Designing a nanobody against the helical surface of Csm2

A helical protein surface that mixes nonpolar side chains with charged ones poses a double problem: a binder must shield the greasy parts from water without stranding charges that water would otherwise solvate. Here that surface belongs to the CRISPR system Cms protein Csm2 from Peptoniphilus indolicus. Every structure and outcome below is computed, and none is confirmed by experiment.

Target sequence: MISKLGYVDEAEKIIKNLSERKLLNTNQIRKILSKVSVIYEKAKRKTGNLTEQEKMDLQVLRAHLIYDSGRDEGVRRFVSEAKLVENIKEIGDSREKLLIFCGYMEALVAYHKYYLANKSN

Starting nanobody: QVQLQESGGGLVQAGGSLRLSCAASGTIDDLNAMGWYRQAPGKQREWVAGIGRFGLTLYADFVKGRFTISRDNAKNTVFLQMNSLKPEDTAVYYCNRFDLPSRKALGPWGKGTQVTVSS

Structure prediction before any mutation:
């Protein structure tokens, strides 16, 4: 479960560990953020439980993450260490958990970009 | 090029509230965090709060619990709701784009908006 108050620190810890293990080497993570952006913009305009379409959009994202994990070790490590598949399952129909997940993804990508830029090569 | 304009400052008694606005003109083509900074007379500018495009929020320890940052991406506007104001909150408040990991401001500073809290 993603902590509402600690998820930014958790995201940095995960990305720093991957950087230290030289596993930060993929541009595919940025494409994931664009998909999250569409989900977030729809979700923040509504209240109550997630609609069936919003839940379907999350399952499409989950499938995309699993597919890319099979093709790229860097993506696999990122998805596994950040527990993205597990976190998506835990959203259920909760709009609050979905919005927290979006912020968690934002933190992960921000730190990924930061540590990638500081990497030699 | 993004231009930022702060507004919403004013004079308020201790315990009162103000809501600051930061309107951005132009188009931001990256997902950037936006932040609020303040500078009191004779002091260095300090970071107050930040918000990411997807609702990620960060607060300096001294304002957590009293201030709430929010944003409206459709209007390219960031807000700072300031409650339970104290005289030590008196400062010129600035908004800027900022780098989330380093919290450094990324763009030029605007004129800011004055917040004055009387005792």
């Amino acid at each position: 479960m993603i902590s509402k108050l600690g998820y930014v620190d958790e995201a940095e810890k995960i990305i720093k560990n991957l950087s230290e293990r030289k596993l930060l080497n993929t541009n595919q993570i940025r494409k994931i953020l664009s998909k999250v952006s569409v989900i977030y913009e729809k979700a923040k305009r509504k209240t109550g439980n997630l609609t069936e379409q919003e839940k379907m959009d999350l399952q499409v994202l989950r499938a995309h993450l699993i597919y890319d994990s099979g093709r790229d070790e860097g993506v696999r490590r990122f998805v596994s260490e950040a527990k993205l598949v597990e976190n998506i399952k835990e959203i259920g129909d909760s709009r609050e958990k979905l919005l927290i997940f979006c912020g968690y993804m934002e933190a992960l990508v921000a730190y990924h970009k930061y540590y990638l830029a500081n990497k030699s090569n | 090029q993004v231009q930022l304009q702060e507004s919403g400052g004013g004079l308020v008694q201790a315990g009162g509230s103000l809501r600051l606005s930061c309107a951005a003109s132009g188009t931001i083509d990256d997902l950037n965090a936006m932040g609020w900074y303040r500078q009191a007379p004779g002091k260095q500018r300090e970071w107050v709060a930040g918000i990411g495009r997807f609702g990620l929020t960060l607060y300096a320890d001294f304002v957590k619990g009293r201030f709430t940052i929010s944003r409206d991406n459709a209007k390219n506007t960031v807000f700072l709701q300031m409650n339970s104001l104290k005289p030590e909150d008196t400062a010129v408040y600035y908004c800027n784009r900022f780098d989330l990991p380093s919290r450094k401001a990324l763009g030029p500073w605007g004129k800011g908006t004055q917040v004055t809290v009387s005792s």

Numbering is sequential along each chain, with no antibody scheme. At the start, the binder's CDR1 rests L31 on target L33. In CDR2, R53 hydrogen-bonds to target S37, while F54, L56 and L58 cover a stretch around target V8, Y40 and E106. In CDR3, L100 and P101 meet target A110, Y111 and Y114. Every swap is in the binder, and each candidate is compared with the parent sequence, the best design so far.

1. G52→S/F54→N is predicted to be harmful. In the parent, G52 grazes target E106, and F54 lies against target L33, S37, Y40, C102 and E106. The candidate has no reliable pose. A polar amide may suit this largely nonpolar patch poorly, but the two CDR2 swaps cannot be separated.

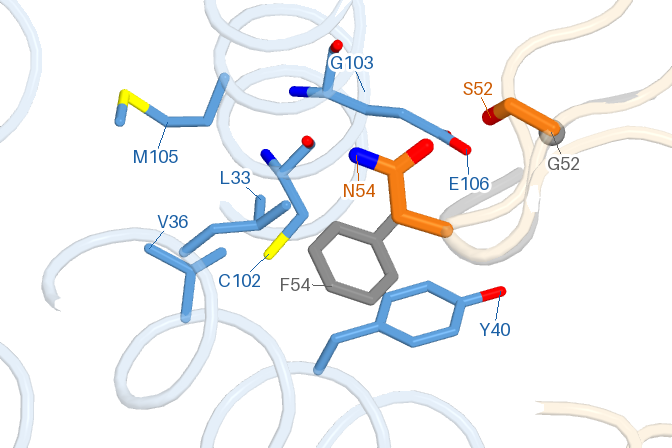
G52→S/F54→N laid onto the parent's pose near target L33, Y40 and E106, with old side chains gray, new ones orange and target residues blue. Dashes in these pictures mark polar contacts in a single prediction; the text counts only contacts that most of the models share.

2. G55→K underperforms in silico. The glycine only brushes target Y7, Y40 and E106, and with lysine the binder cannot be placed with confidence. Perhaps this part of CDR2 has little room for a side chain.

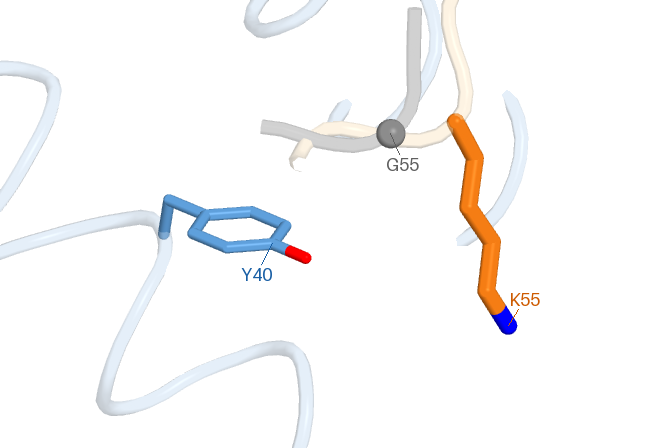
G55→K beside target Y40.

3. F54→V/L56→K is predicted to weaken binding. Besides changing position 54, it replaces a leucine that rests on target Y7, V8, E106 and A107. No dependable pose emerges, and this candidate alone cannot tell us which swap is responsible.

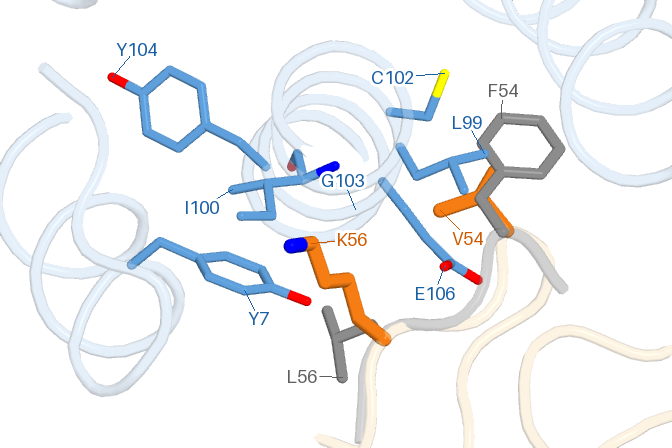
F54→V/L56→K laid onto the parent's pose near target Y7, C102 and E106.

4. L56→D/D99→V also underperforms in silico. Binder D99, in CDR3, only skims target Y114, whereas L56 is well packed. The new pose is uncertain. A carboxylate at 56 could be repelled by target E106, although the other swap may contribute.

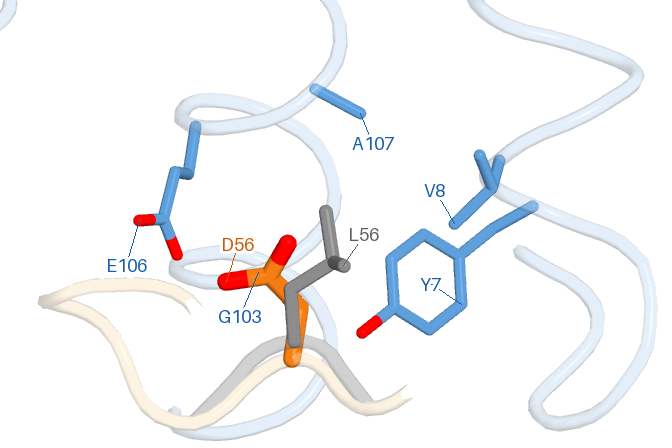
L56→D laid onto the parent's pose near target Y7, V8, E106 and A107.

5. F54→V alone is predicted to strengthen binding greatly and becomes the parent sequence. Valine keeps the ring's partners and adds target V36. The backbone of binder G55 gains a hydrogen bond to target E106, though L56 loses target Y7. The smaller side chain probably lets the loop seat better. Candidate 3 differs from this one only by K56, so that lysine accounts for its poor showing.

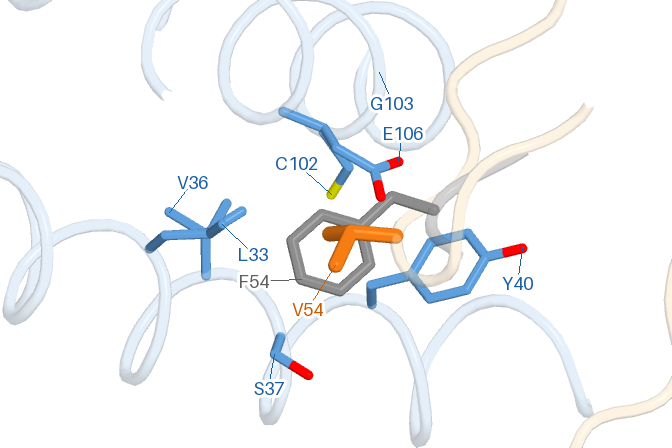
F54→V among target L33, V36, S37, Y40 and E106.

6. G55→Y/L56→S is predicted to be very harmful. Both original residues hydrogen-bond to target E106 through their backbones, and L56 also covers target V8, G103 and A107. The candidate finds no trustworthy pose. Added bulk at 55, lost nonpolar surface at 56, or both could be the cause.

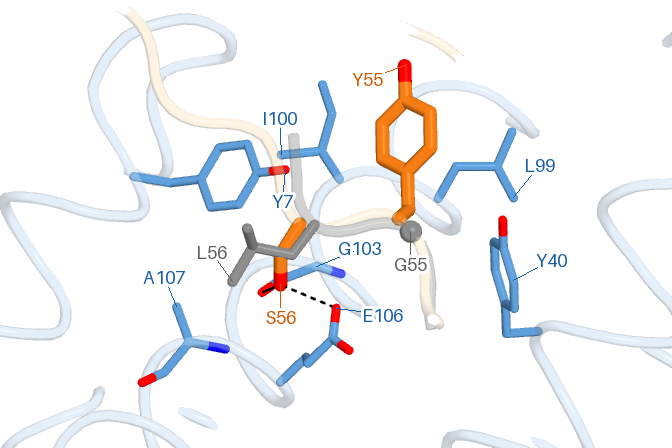
G55→Y/L56→S near target Y7, Y40, E106 and A107.

7. N32→D/A33→G outperforms in silico, and both CDR1 swaps are carried forward. Neither old residue holds a steady contact, nor does the new glycine, but D32 forms a salt bridge with target K113. Binder D29 now pairs with target R30, and L31 settles against both basic residues, while L56 leaves target G103. Charge complementarity is a likely reason, though the glycine may help by reshaping the loop.

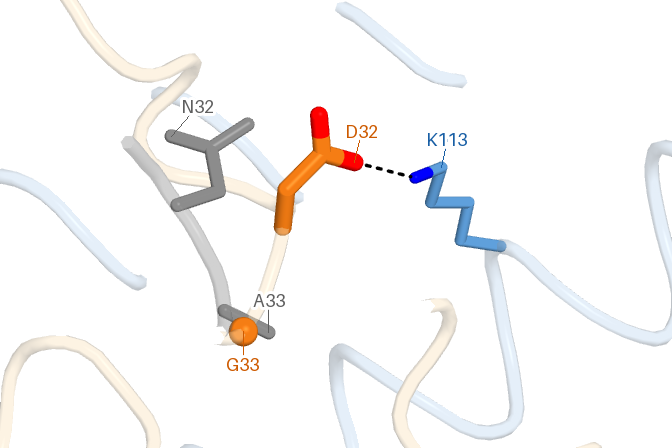
N32→D/A33→G near target K113, with the old binder laid onto the new pose.

8. P101→I/R103→K is predicted to be helpful, and this CDR3 pair joins the parent sequence. Isoleucine touches the same target residues as proline, A110, Y111 and Y114, while binder position 103 has no stable contact before or after. Binder D99 gains a salt bridge to target K113. Replacing proline may let the loop adjust, but neither swap is tested alone.

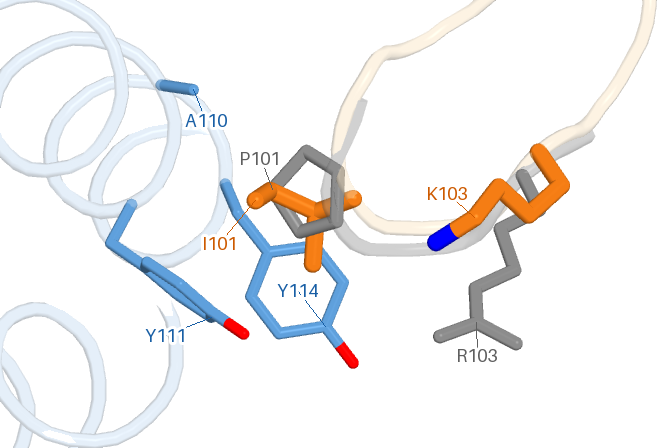
P101→I/R103→K near target A110, Y111 and Y114.

9. V54→Y is predicted to weaken binding sharply. Tyrosine retains most of valine's partners but misses target V36. Binder L31 picks up target V109, yet the salt bridges from binder D29 and D99 disappear. As with phenylalanine, a ring seems too bulky here, and it may shift the other loops.

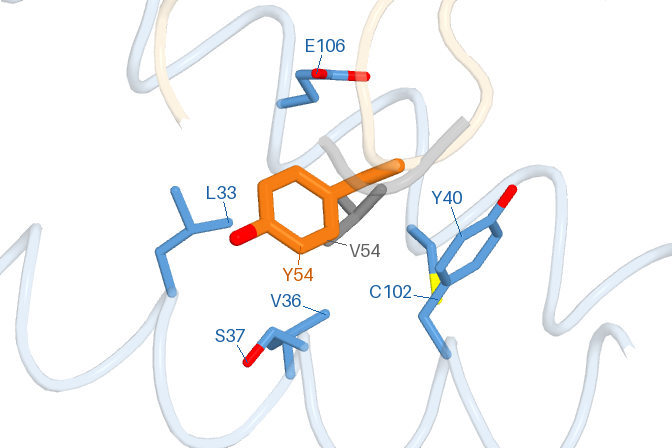
V54→Y among target L33, V36, Y40 and E106.

10. V54→L is predicted to be harmless but brings no gain, so valine stays. Leucine keeps target V36, S37, Y40 and E106 and gives up target L33, which binder D30 now touches. The patch appears to accept either aliphatic side chain more readily than an aromatic one.

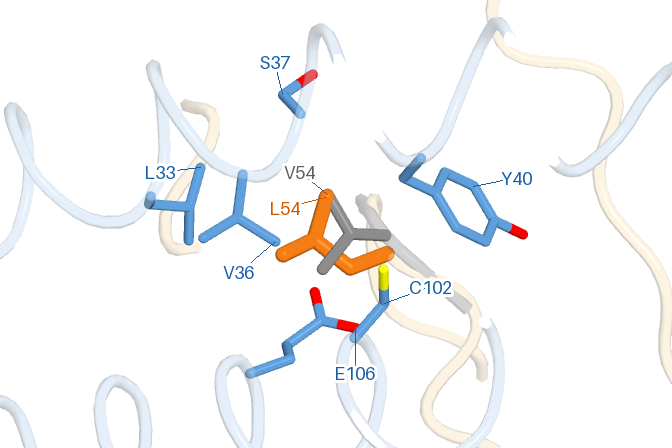
V54→L among target L33, V36, Y40 and E106.

11. L56→V/L100→D underperforms badly in silico. In this parent, L56 sits on target Y7, E106 and A107, and L100 on target E106 and A110. The prediction no longer settles on a pose. Shortening one leucine may leave a gap, and turning the other into an acid may create repulsion with E106; their shares are unknown.

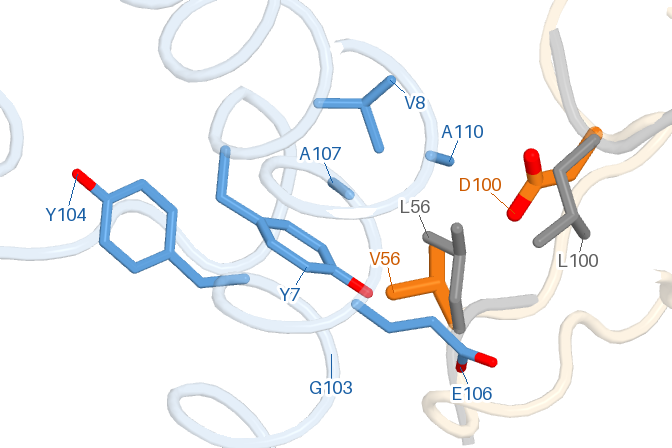
L56→V/L100→D laid onto the parent's pose near target Y7, E106, A107 and A110.

12. G55→Y alone is predicted to be harmful. Tyrosine keeps the backbone bond to target E106 and adds packing on target Y7, Y40, L99 and G103, while binder S102 reaches target Y114. However, binder V54 loses target V36, binder L100 loses E106, and framework R71 loses its backbone hydrogen bond with target K44. The ring seems to win its contacts by displacing others, consistent with the tight space suggested by lysine.

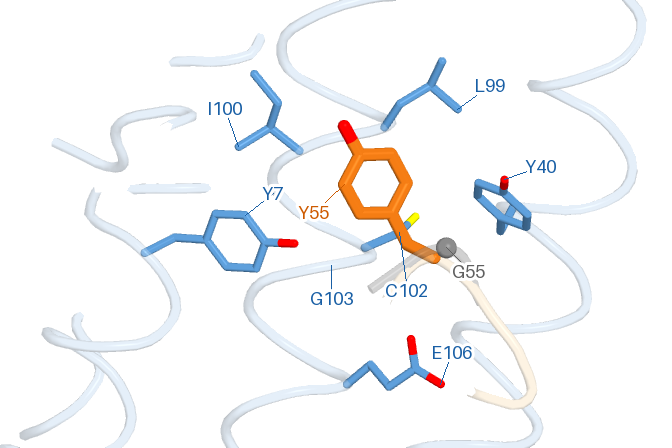
G55→Y near target Y7, Y40, L99 and G103.

13. With L100→P, binding is predicted to weaken greatly. Leucine lies against target E106 and A110, whereas proline scarcely reaches A110. Binder T57 gains a backbone hydrogen bond with target Y7, but binder D29, D32 and R53 lose their salt bridges to target R30, K113 and E41, respectively. Proline's short reach and rigid backbone probably disturb how the whole binder sits.

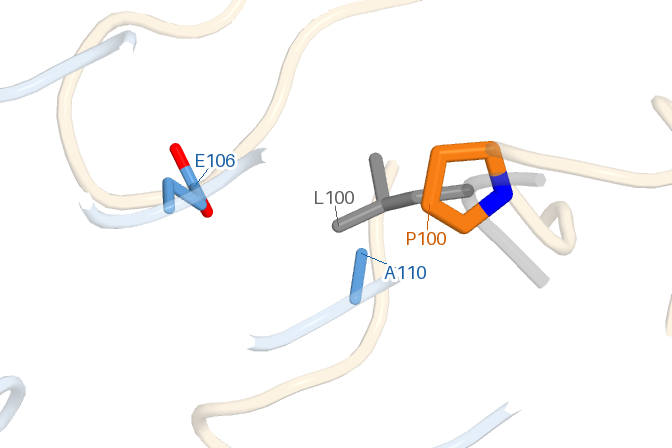
L100→P beside target E106 and A110.

14. G52→A/G55→Y underperforms in silico. Alanine turns a glancing contact with target E106 into real packing, but the tyrosine makes the same contacts as in candidate 12, with the same losses at binder V54, R71 and L100. The added methyl does not rescue it.

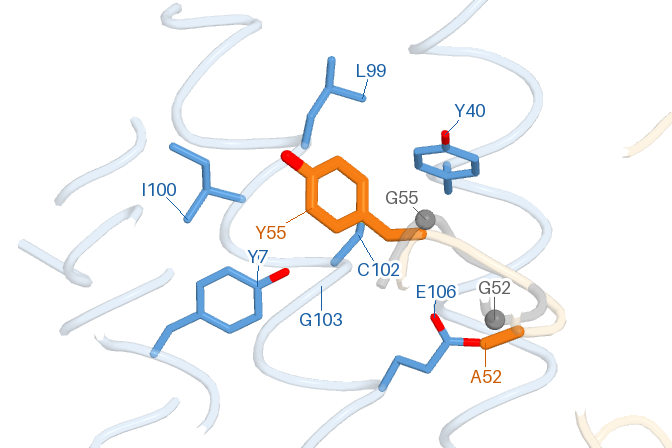
G52→A/G55→Y near target Y7, Y40 and E106.

15. I101→T is predicted to be strongly harmful. Threonine still touches target A110, Y111 and Y114, so its partners alone do not explain the result. The salt bridges from binder R53 and D99 vanish, while L31 gains target V109. A smaller, hydroxyl-bearing side chain may anchor CDR3 less well against the tyrosines.

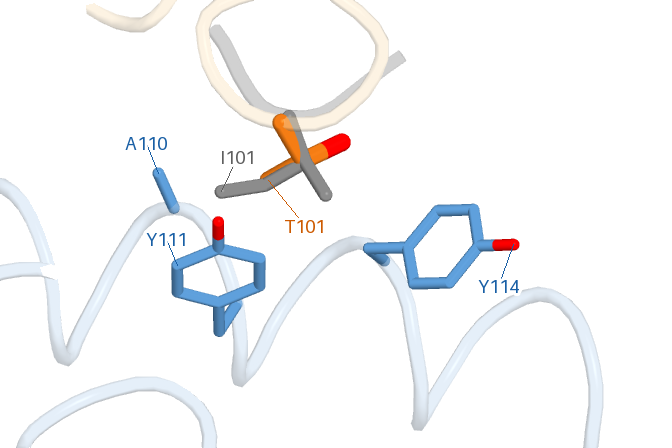
I101→T against target A110, Y111 and Y114.

16. L31→H underperforms by a wide margin in silico. Leucine nestles against target I29, R30 and K113, whereas histidine only grazes target R30, L33 and K113. The salt bridges from binder D29, D32 and R53 are lost. Arginine and lysine have nonpolar stems, and leucine packed on them plausibly holds the neighboring charge pairs in place.

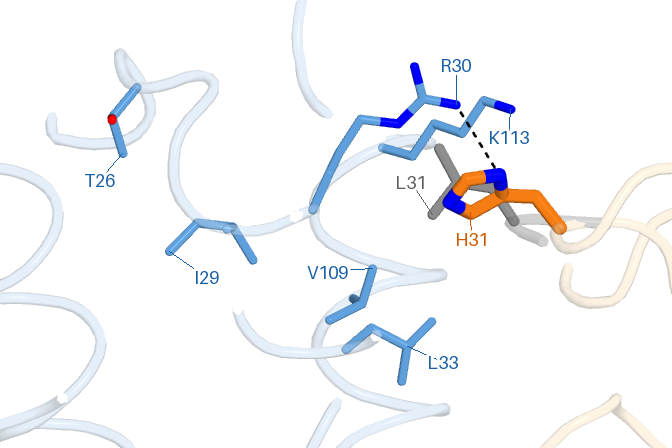
L31→H near target I29, R30, L33 and K113.

The best design overall is candidate 8, carrying N32→D/A33→G/F54→V/P101→I/R103→K. It has a confidently modelled interface and is predicted to bind far better than the start.

Final sequence: QVQLQESGGGLVQAGGSLRLSCAASGTIDDLDGMGWYRQAPGKQREWVAGIGRVGLTLYADFVKGRFTISRDNAKNTVFLQMNSLKPEDTAVYYCNRFDLISKKALGPWGKGTQVTVSS

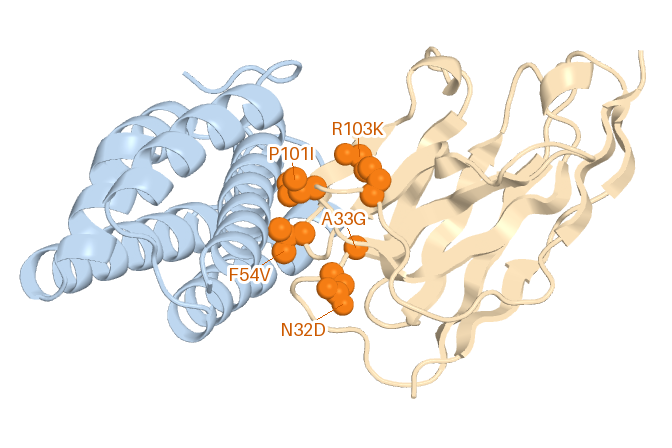
The final complex, with the target pale blue, the binder pale orange and side chains that differ from the start shown as orange spheres.

For this target, the predictions favor aliphatic anchors supported by salt bridges. In CDR2, they favor valine or leucine at 54 against target V36 and Y40, glycine at 55, and leucine at 56, with the backbone of binder residues 53 to 56 hydrogen-bonding to target E106. In CDR3, they favor L100 over target A110 and I101 against target Y111 and Y114; in CDR1, L31 against target I29, R30 and K113. The preferred design also pairs binder D29 with target R30, binder D32 and D99 with target K113, and binder R53 with target E41. The predictions disfavor aromatic rings at 54, large side chains at 55, lysine at 56, proline at 100, threonine at 101 and histidine at 31. Other replacements at 56, and aspartate at 100, also fare poorly, though they appear only alongside a second swap.